# A nanobody against a DUF3783 domain, swap by swap

The target's only tryptophan sits in a loop just ahead of its final, highly charged helix. That target is a DUF3783 domain-containing protein from Eubacteriales, and the binder is a nanobody. All structures and binding changes here come from a structure prediction model's assessment of each interface, not from measurement.

Target sequence: MERLIYFAAGNPEKKERLSALAAGLNLRLMEVSPLLTGQTIGFLSGIDGFEERPLKPLETPPVLREEALIFSGLTRERLDEVLRALREGGIYISLKAIVTPHNVNWTLAQLCRELEEERSQMQRMQEERK

Starting nanobody: QVQLQESGGGLVQAGESLRLSCAASGGTISDYNMGWFRQAPGKEREFVASIISLDDSTYAMDFVKGRFTISRDNSKNTLYLQMNSLKPEDTAVYYCAADQRLLGYSRPRSYAYWGQGTQVTVSS

Backbone model:
């Protein structure tokens, strides 16, 4: 099933704009609370066989500092439609990914850390080449 | 498992152009973030350019920006690197690579699938 998975990192105005965008495209928007940053992408996507992981006593979910937008179950055509709407609406979200067989078992926090590391490694490669 | 085969390398004069191809089999190229890397004699393999599966956005290192263009043709399941205004410093073995992880401009250690490479030699 098509859905957008959004972690706001404390930006409620952008959440409202994304909700309107999703509604206009007949897409489900799932906002991820800070309490759910340790859940798998498969669970957040609503994929059968992925269950919620309960927190252990005194466990705190990973703290994420950047917003993220994850695309689940979209065809290429639908993904292009959403990306165009984001550009036309002026909605910039730095961490974006699609759900894949590779990342479906990762937690949201794990996915976000990998996205940040890839971005940082690219910046370092440019700097080292200079 | 995707398999990658580069072609189109050769010997060219400085200032000329060359187009490298990377044919994929055993997988659909649009499902992968794809990249080009190169390795000159005695140097470590370095990242050149990438195209990501998310939105086909591209990224190229500054040392080739404006001269090299990465693209793909999904109908032929083939990735390309158009290399213009070639310089002797571009002499290297060029590799295509594929990954399904995230952004598609990861370091060589992050790419799961590699071609065998094609030699590009640029003479003065």
């Amino acid at each position: 099933m098509e859905r957008l998975i959004y972690f706001a990192a404390g930006n409620p105005e952008k959440k409202e704009r994304l909700s309107a965008l999703a509604a206009g495209l007949n897409l489900r928007l799932m906002e991820v609370s800070p309490l759910l940053t340790g859940q798998t992408i498969g669970f957040l996507s609503g994929i059968d066989g992925f269950e919620e992981r309960p927190l252990k006593p005194l466990e705190t979910p990973p703290v994420l500092r950047e917003e993220a937008l994850i695309f689940s179950g979209l065809t290429r055509e639908r993904l292009d439609e959403v990306l165009r709407a984001l550009r036309e609406g002026g909605i910039y979200i730095s961490l974006k990914a699609i759900v894949t067989p590779h990342n479906v078992n990762w937690t949201l926090a794990q996915l976000c850390r990998e996205l940040e590391e890839e971005r940082s490694q690219m910046q370092r490669m440019q700097e080292e080449r200079k | 498992q995707v398999q990658l085969q580069e072609s189109g390398g050769g010997l060219v004069q400085a200032g000329e152009s060359l187009r490298l191809s990377c044919a994929a089999s055993g997988g659909t190229i649009s499902d992968y973030n794809m990249g080009w890397f190169r390795q000159a004699p005695g140097k470590e393999r370095e990242f050149v350019a990438s195209i990501i599966s998310l939105d086909d956005s591209t990224y190229a290192m500054d040392f080739v920006k404006g001269r090299f263009t990465i693209s793909r043709d999904n109908s032929k399941n083939t990735l390309y690197l158009q290399m213009n205004s070639l310089k002797p410093e571009d002499t290297a073995v060029y590799y295509c690579a594929a990954d399904q992880r995230l952004l598609g401009y990861s370091r060589p250690r992050s790419y799961a699938y590699w071609g065998q490479g094609t030699q590009v030699t640029v003479s003065s």

Numbering is sequential along each chain, with no antibody scheme, and every swap is in the binder. In the starting model, the binder's CDR2 loop reaches target F71, R76, L79 and K96. Its CDR3 loop lies along the helix from target L111 to M125, and its framework meets target M122, M125, Q126 and R129. Each mutant is built from the running best and compared with it.

## Mutant 1

Is G to E at position 104, with Y to F at position 105, deleterious to binding?

Prediction: Yes, deleterious. In the starting CDR3, G104 grazes target E118 and Y105 rests against target M122. The mutant cannot be placed reliably, so its contacts are unknown and neither swap can be singled out. The starting design remains the running best.

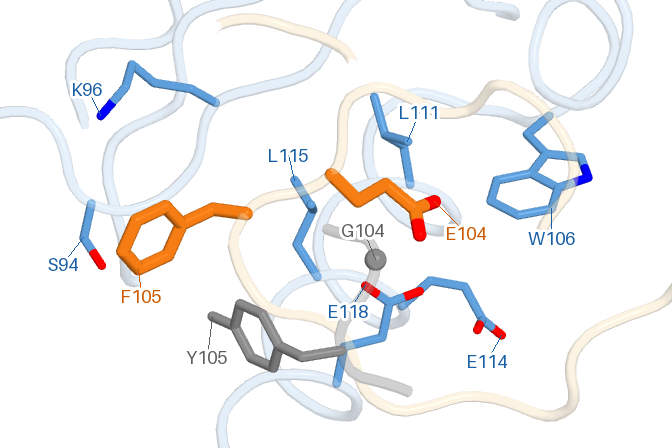
G to E at 104 and Y to F at 105, laid onto the earlier pose near target K96, L115 and E118, with old side chains gray, new ones orange and target residues blue. Here and below, any dashes link polar atoms that lie close in one sampled model; the text follows the consensus of the predictions, so the two can differ.

## Mutant 2

Does the binder bind better with L to P at position 54 and R to W at position 107?

Prediction: No, worse. Binder L54 nestles among target F71, L79 and K96 and makes a backbone hydrogen bond to target R76, while binder R107 lies against target M122 and M125. Proline restricts the backbone and tryptophan trades charge for bulk. Either could interfere, but the model settles on no arrangement that would show how.

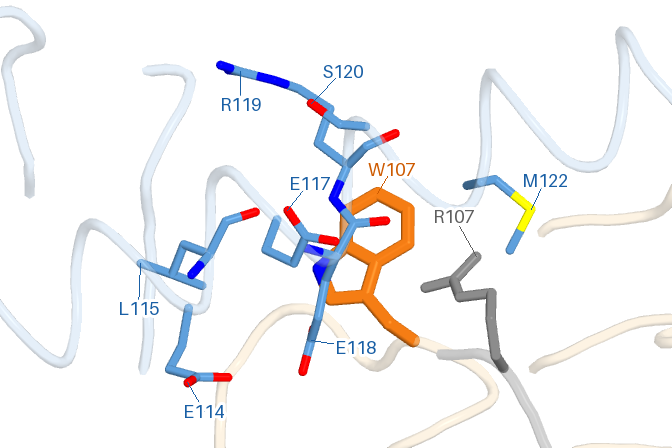
R to W at 107, laid onto the earlier pose near target E118, R119 and M122.

## Mutant 3

Should S to R at position 106 be avoided?

Prediction: Yes, binding drops. Binder S106, in CDR3, hydrogen-bonds to target E118. Arginine might seem a natural partner for that acid, yet the mutant docks without confidence. Its length may be a poor fit here.

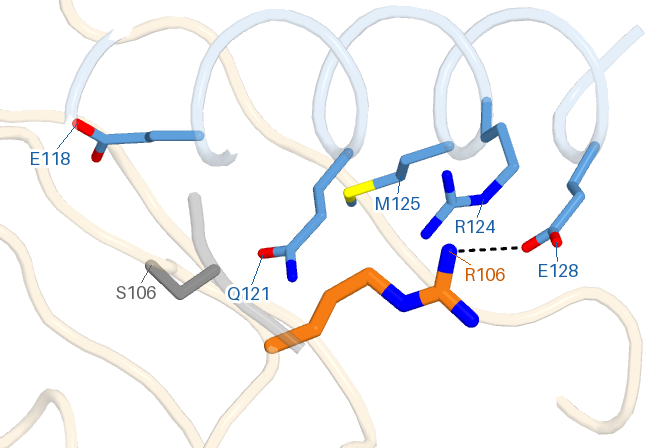
S to R at 106, with target E118, Q121 and M125.

## Mutant 4

Is L to G at position 102, with G to E at position 104, deleterious to binding?

Prediction: No, it is highly advantageous. Binder L102 gives up its contacts with target L111 and L115, and G102 instead forms a backbone-to-backbone hydrogen bond with target I98. Binder E104 pairs its backbone with that of target K96 and adds a side-chain hydrogen bond to the same backbone, close packing and a salt bridge. Binder Q100 and R101 gain hydrogen bonds to target H102 and N103, while some contacts with target Q126 and R129 disappear.

CDR3 appears to have paired with the edge of a target strand. Because E104 also features in mutant 1, its value probably depends on its neighbours, perhaps on the flexibility of G102. This becomes the running best.

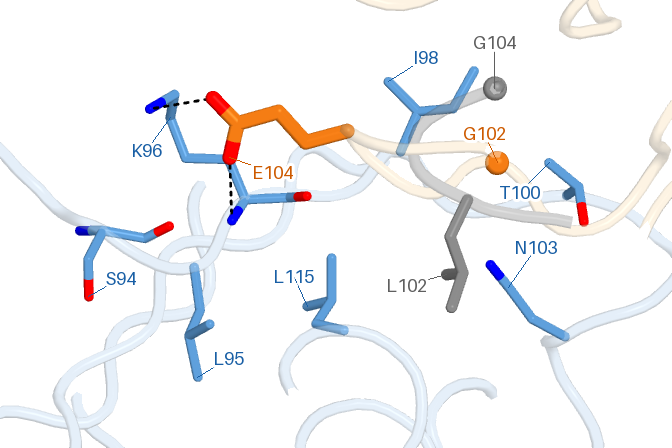
L to G at 102 and G to E at 104, with target K96, I98 and L115.

## Mutant 5

Does the binder bind better with L to F at position 54 and R to H at position 101?

Prediction: No, far worse. Binder F54 keeps target R76 and L79 and touches target I98, but loses target F71 and K96. Binder H101 holds on to target H102, N103 and W106, but lacks arginine's salt bridges to target E114 and E118. Histidine is shorter and mostly uncharged, which would explain the missing bridges, though either swap may drive the decline.

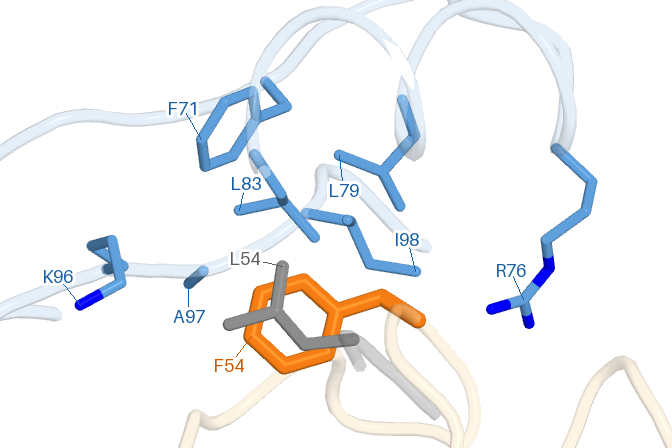
L to F at 54, with target F71, L79, K96 and I98.

## Mutant 6

Should L to V at position 54, with R to H at position 101, be avoided?

Prediction: Yes, binding drops sharply, and no dependable complex emerges. Valine may be too short to fill leucine's place beside target F71 and L79. The histidine shared with mutant 5 is also a suspect, but is not tested alone.

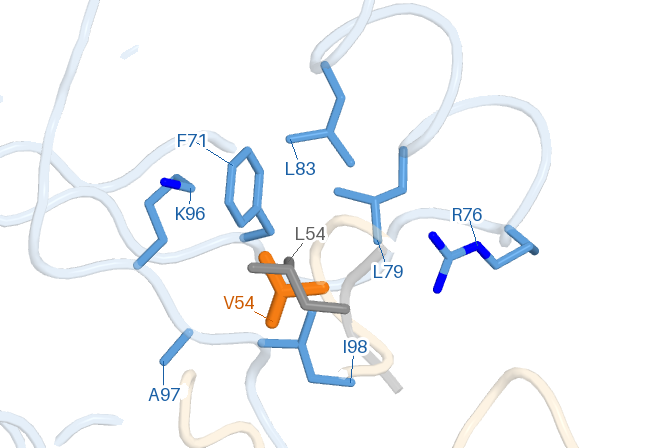
L to V at 54, with target F71, R76 and L79.

## Mutant 7

Is Q to D at position 100, with Y to F at position 105, deleterious to binding?

Prediction: No, it is advantageous. Binder D100 keeps glutamine's backbone hydrogen bond to target T100, along with its hydrogen bond and packing with target H102. Binder F105 still lies against target E118 and R119 and now reaches target L115. Dropping the hydroxyl may suit that greasy neighbour, but the credit belongs to the pair. Both swaps join the running best.

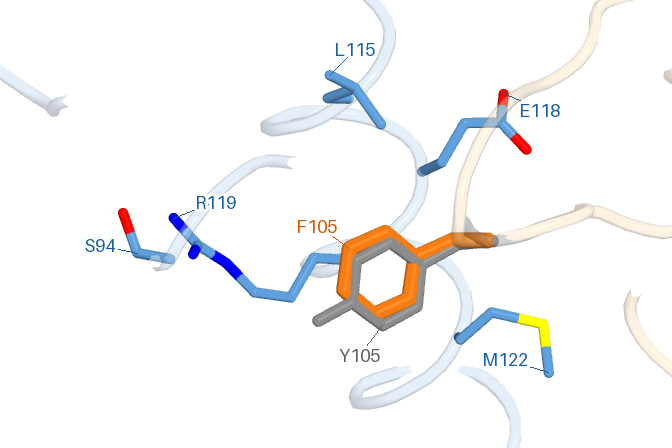
Y to F at 105, with target L115, E118 and R119.

## Mutant 8

Does the binder bind better with R to K at position 101 and S to D at position 106?

Prediction: No, far worse, and the binder's placement becomes uncertain. Lysine keeps the charge but lacks the broad, flat group with which arginine can bridge target E114 and E118. Binder S106 only brushes target E118 and M122, yet aspartate there could bring two negative charges together. Either explanation is possible.

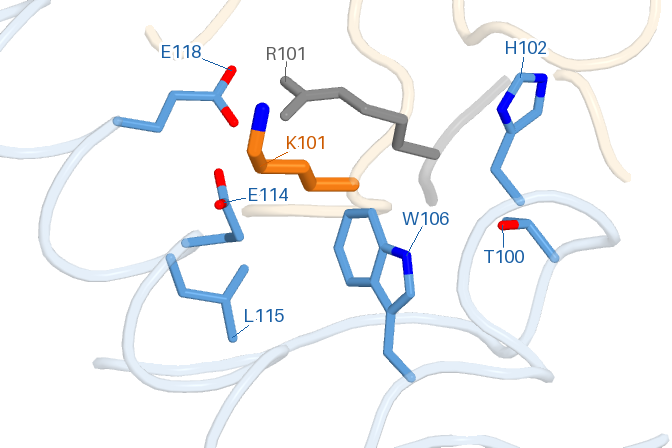
R to K at 101, with target W106, E114 and E118.

## Mutant 9

Should E to D at position 104 be avoided?

Prediction: Yes, binding drops. Binder D104 preserves the backbone pairing, packing and salt bridge with target K96, but loses the side-chain hydrogen bond to that residue's backbone. This lone swap suggests that charge is not enough, and that glutamate's extra carbon supplies useful reach.

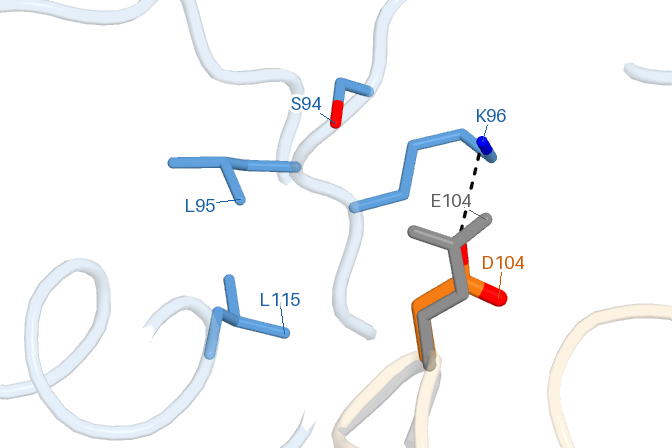
E to D at 104, with target S94, L95 and K96.

## Mutant 10

Is D to Q at position 100, with E to G at position 104, deleterious to binding?

Prediction: Yes, strongly so. Binder Q100 still engages target T100 and H102, but G104 makes no lasting contact. Binder G102 also loses its bond to target I98, and R101 loses both salt bridges. Since Q100 coexists with these contacts in mutant 4, the likelier cause is removing E104, which seems to anchor the loop.

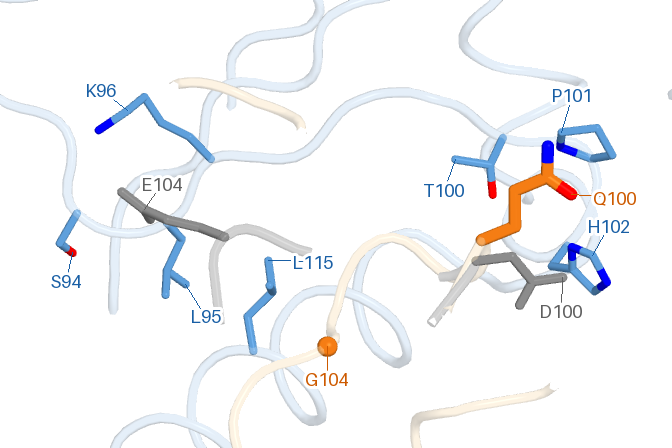
D to Q at 100 and E to G at 104, with target K96, T100 and H102.

## Mutant 11

Does the binder bind better with R to E at position 101 and S to D at position 106?

Prediction: No, far worse. The model finds no trustworthy binding mode. Both swaps add negative charge near target E118, and one removes the partner of target E114 as well. Repulsion is a reasonable inference, though the two effects cannot be separated.

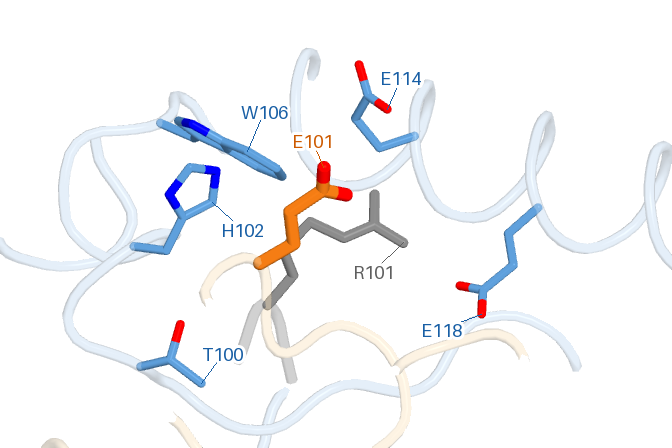
R to E at 101, with target H102, E114 and E118.

## Mutant 12

Should Y to H at position 59, with D to S at position 100, be avoided?

Prediction: Yes, binding drops. In CDR2, Y59 leans on target M122 and Q126, whereas H59 just skims M122. Binder S100 retains the hydrogen bonds to target T100 and H102 but no longer packs against the histidine. Both smaller side chains cover less surface, and a few new framework contacts apparently fail to compensate.

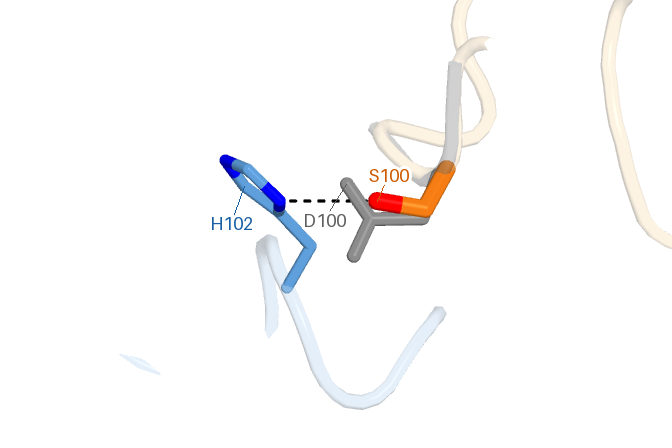
D to S at 100, with target H102.

## Mutant 13

Is D to F at position 55 deleterious to binding?

Prediction: Yes, severely. Binder D55, in CDR2, has only glancing contact with target R76 and L83, and F55 has no consistent partner. These contacts do not explain so large a loss.

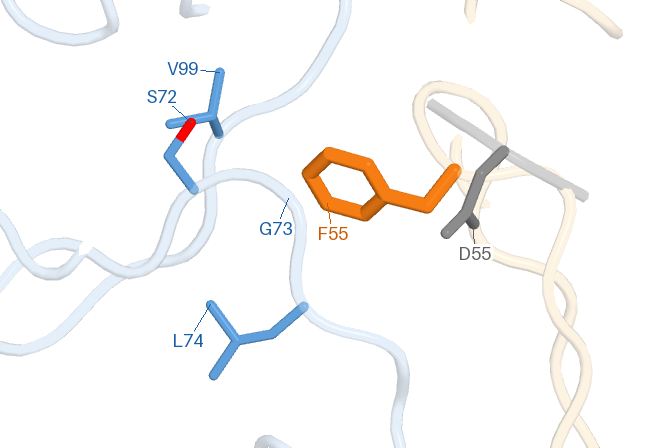
D to F at 55, with the old binder laid onto the new pose near target S72, G73, L74 and V99.

## Mutant 14

Does the binder bind better with S to R at position 53?

Prediction: Yes, better. Binder R53 keeps serine's backbone hydrogen bond to target R76 and adds packing against target I98, while framework F47 picks up target M122. No salt bridge appears at position 53, so arginine's long side chain may matter more than its charge. This becomes the running best.

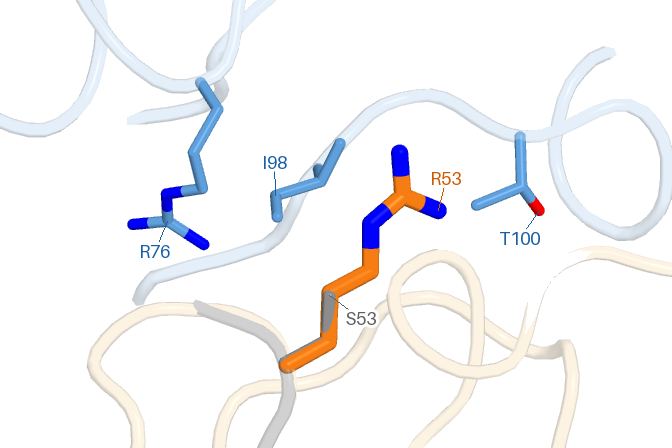
S to R at 53, with target R76, I98 and T100.

## Mutant 15

Should R to I at position 101, with L to F at position 103, be avoided?

Prediction: Yes, binding drops steeply, leaving no credible docked structure. Isoleucine cannot form arginine's salt bridges. Binder L103 sits among target W106, L111, E114 and L115, where phenylalanine may be too bulky. Each swap's share is unknown.

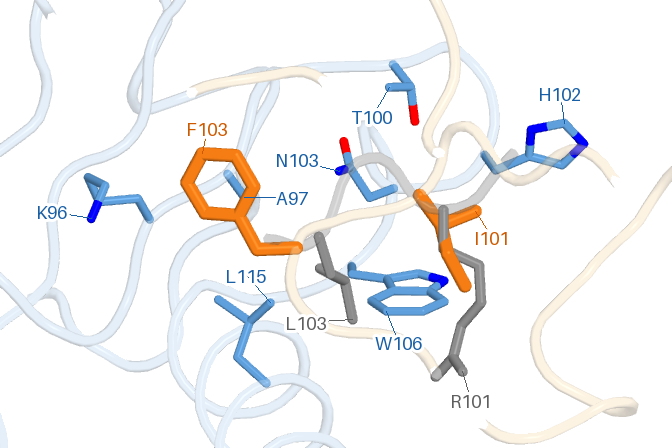
R to I at 101 and L to F at 103, with target H102, W106 and L115.

## Mutant 16

Is G to L at position 102, with E to G at position 104, deleterious to binding?

Prediction: Yes, highly deleterious. This undoes mutant 4, changing both binder residues that pair with target I98 and K96, and the complex is no longer modelled with confidence. The later swaps seem unable to make up for that pairing.

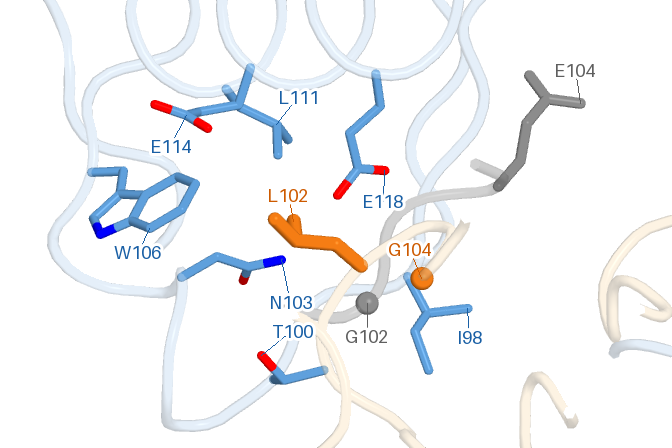
G to L at 102 and E to G at 104, with target I98, W106 and L111.

## Mutant 17

Does the binder bind better with L to P at position 54 and S to G at position 110?

Prediction: No, far worse. Binder P54 keeps most of leucine's neighbours but loses target L83 and the backbone bond to target R76. Binder G110 lacks serine's hydrogen bond to target E118. The binder shifts, and although its F105 and S106 gain backbone bonds to E118, its R53 and D100 lose theirs to target R76 and T100. Either swap could set off the movement.

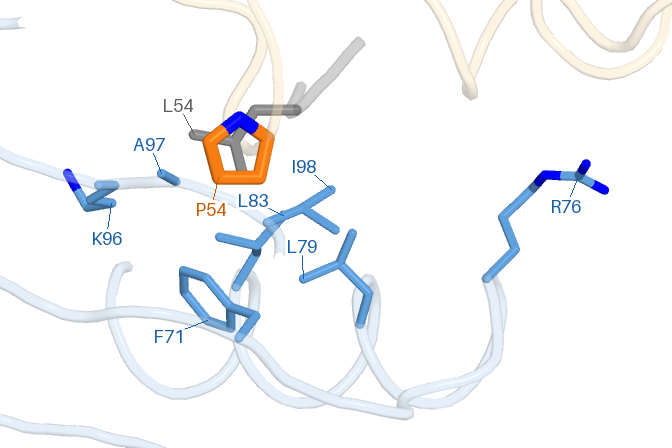
L to P at 54, with target F71, R76, L79 and L83.

## What the target wants

The best design is mutant 14, predicted to bind far better than the start, with a confidently modelled interface. It carries R53, D100, G102, E104 and F105.

Final nanobody: QVQLQESGGGLVQAGESLRLSCAASGGTISDYNMGWFRQAPGKEREFVASIIRLDDSTYAMDFVKGRFTISRDNSKNTLYLQMNSLKPEDTAVYYCAADDRGLEFSRPRSYAYWGQGTQVTVSS

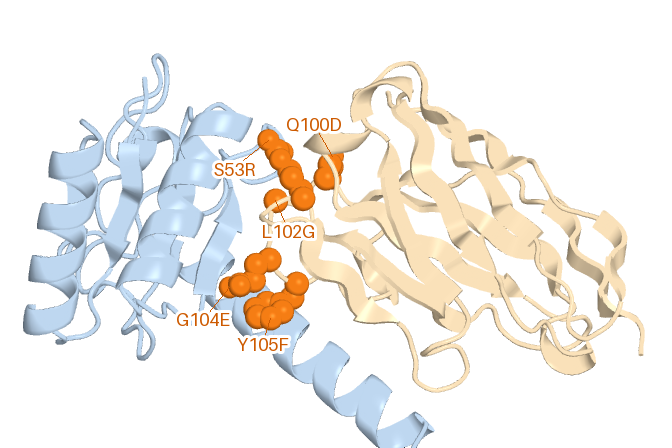
The final complex, with the target pale blue, the binder pale orange and side chains that differ from the start as orange spheres.

The predictions favor a CDR3 that pairs its backbone with target K96 and I98, using glycine at binder position 102 and a full-length glutamate at 104. They favor arginine at 101 to bridge target E114 and E118, supported by binder R107 and S110. Binder L103 and F105 supply hydrophobic contact around target L115, and D100 engages target H102. In CDR2, they favor leucine at 54 against target F71, L79 and L83, and a long arginine at 53 against target I98. The framework covers target M122, M125 and R129.

The predictions argue against shortening binder E104, placing phenylalanine at 55 or, in the starting design, placing arginine at 106. They also disfavor replacing binder L54 or R101 and adding acid at 106, near target E118, although those swaps are only ever seen in pairs.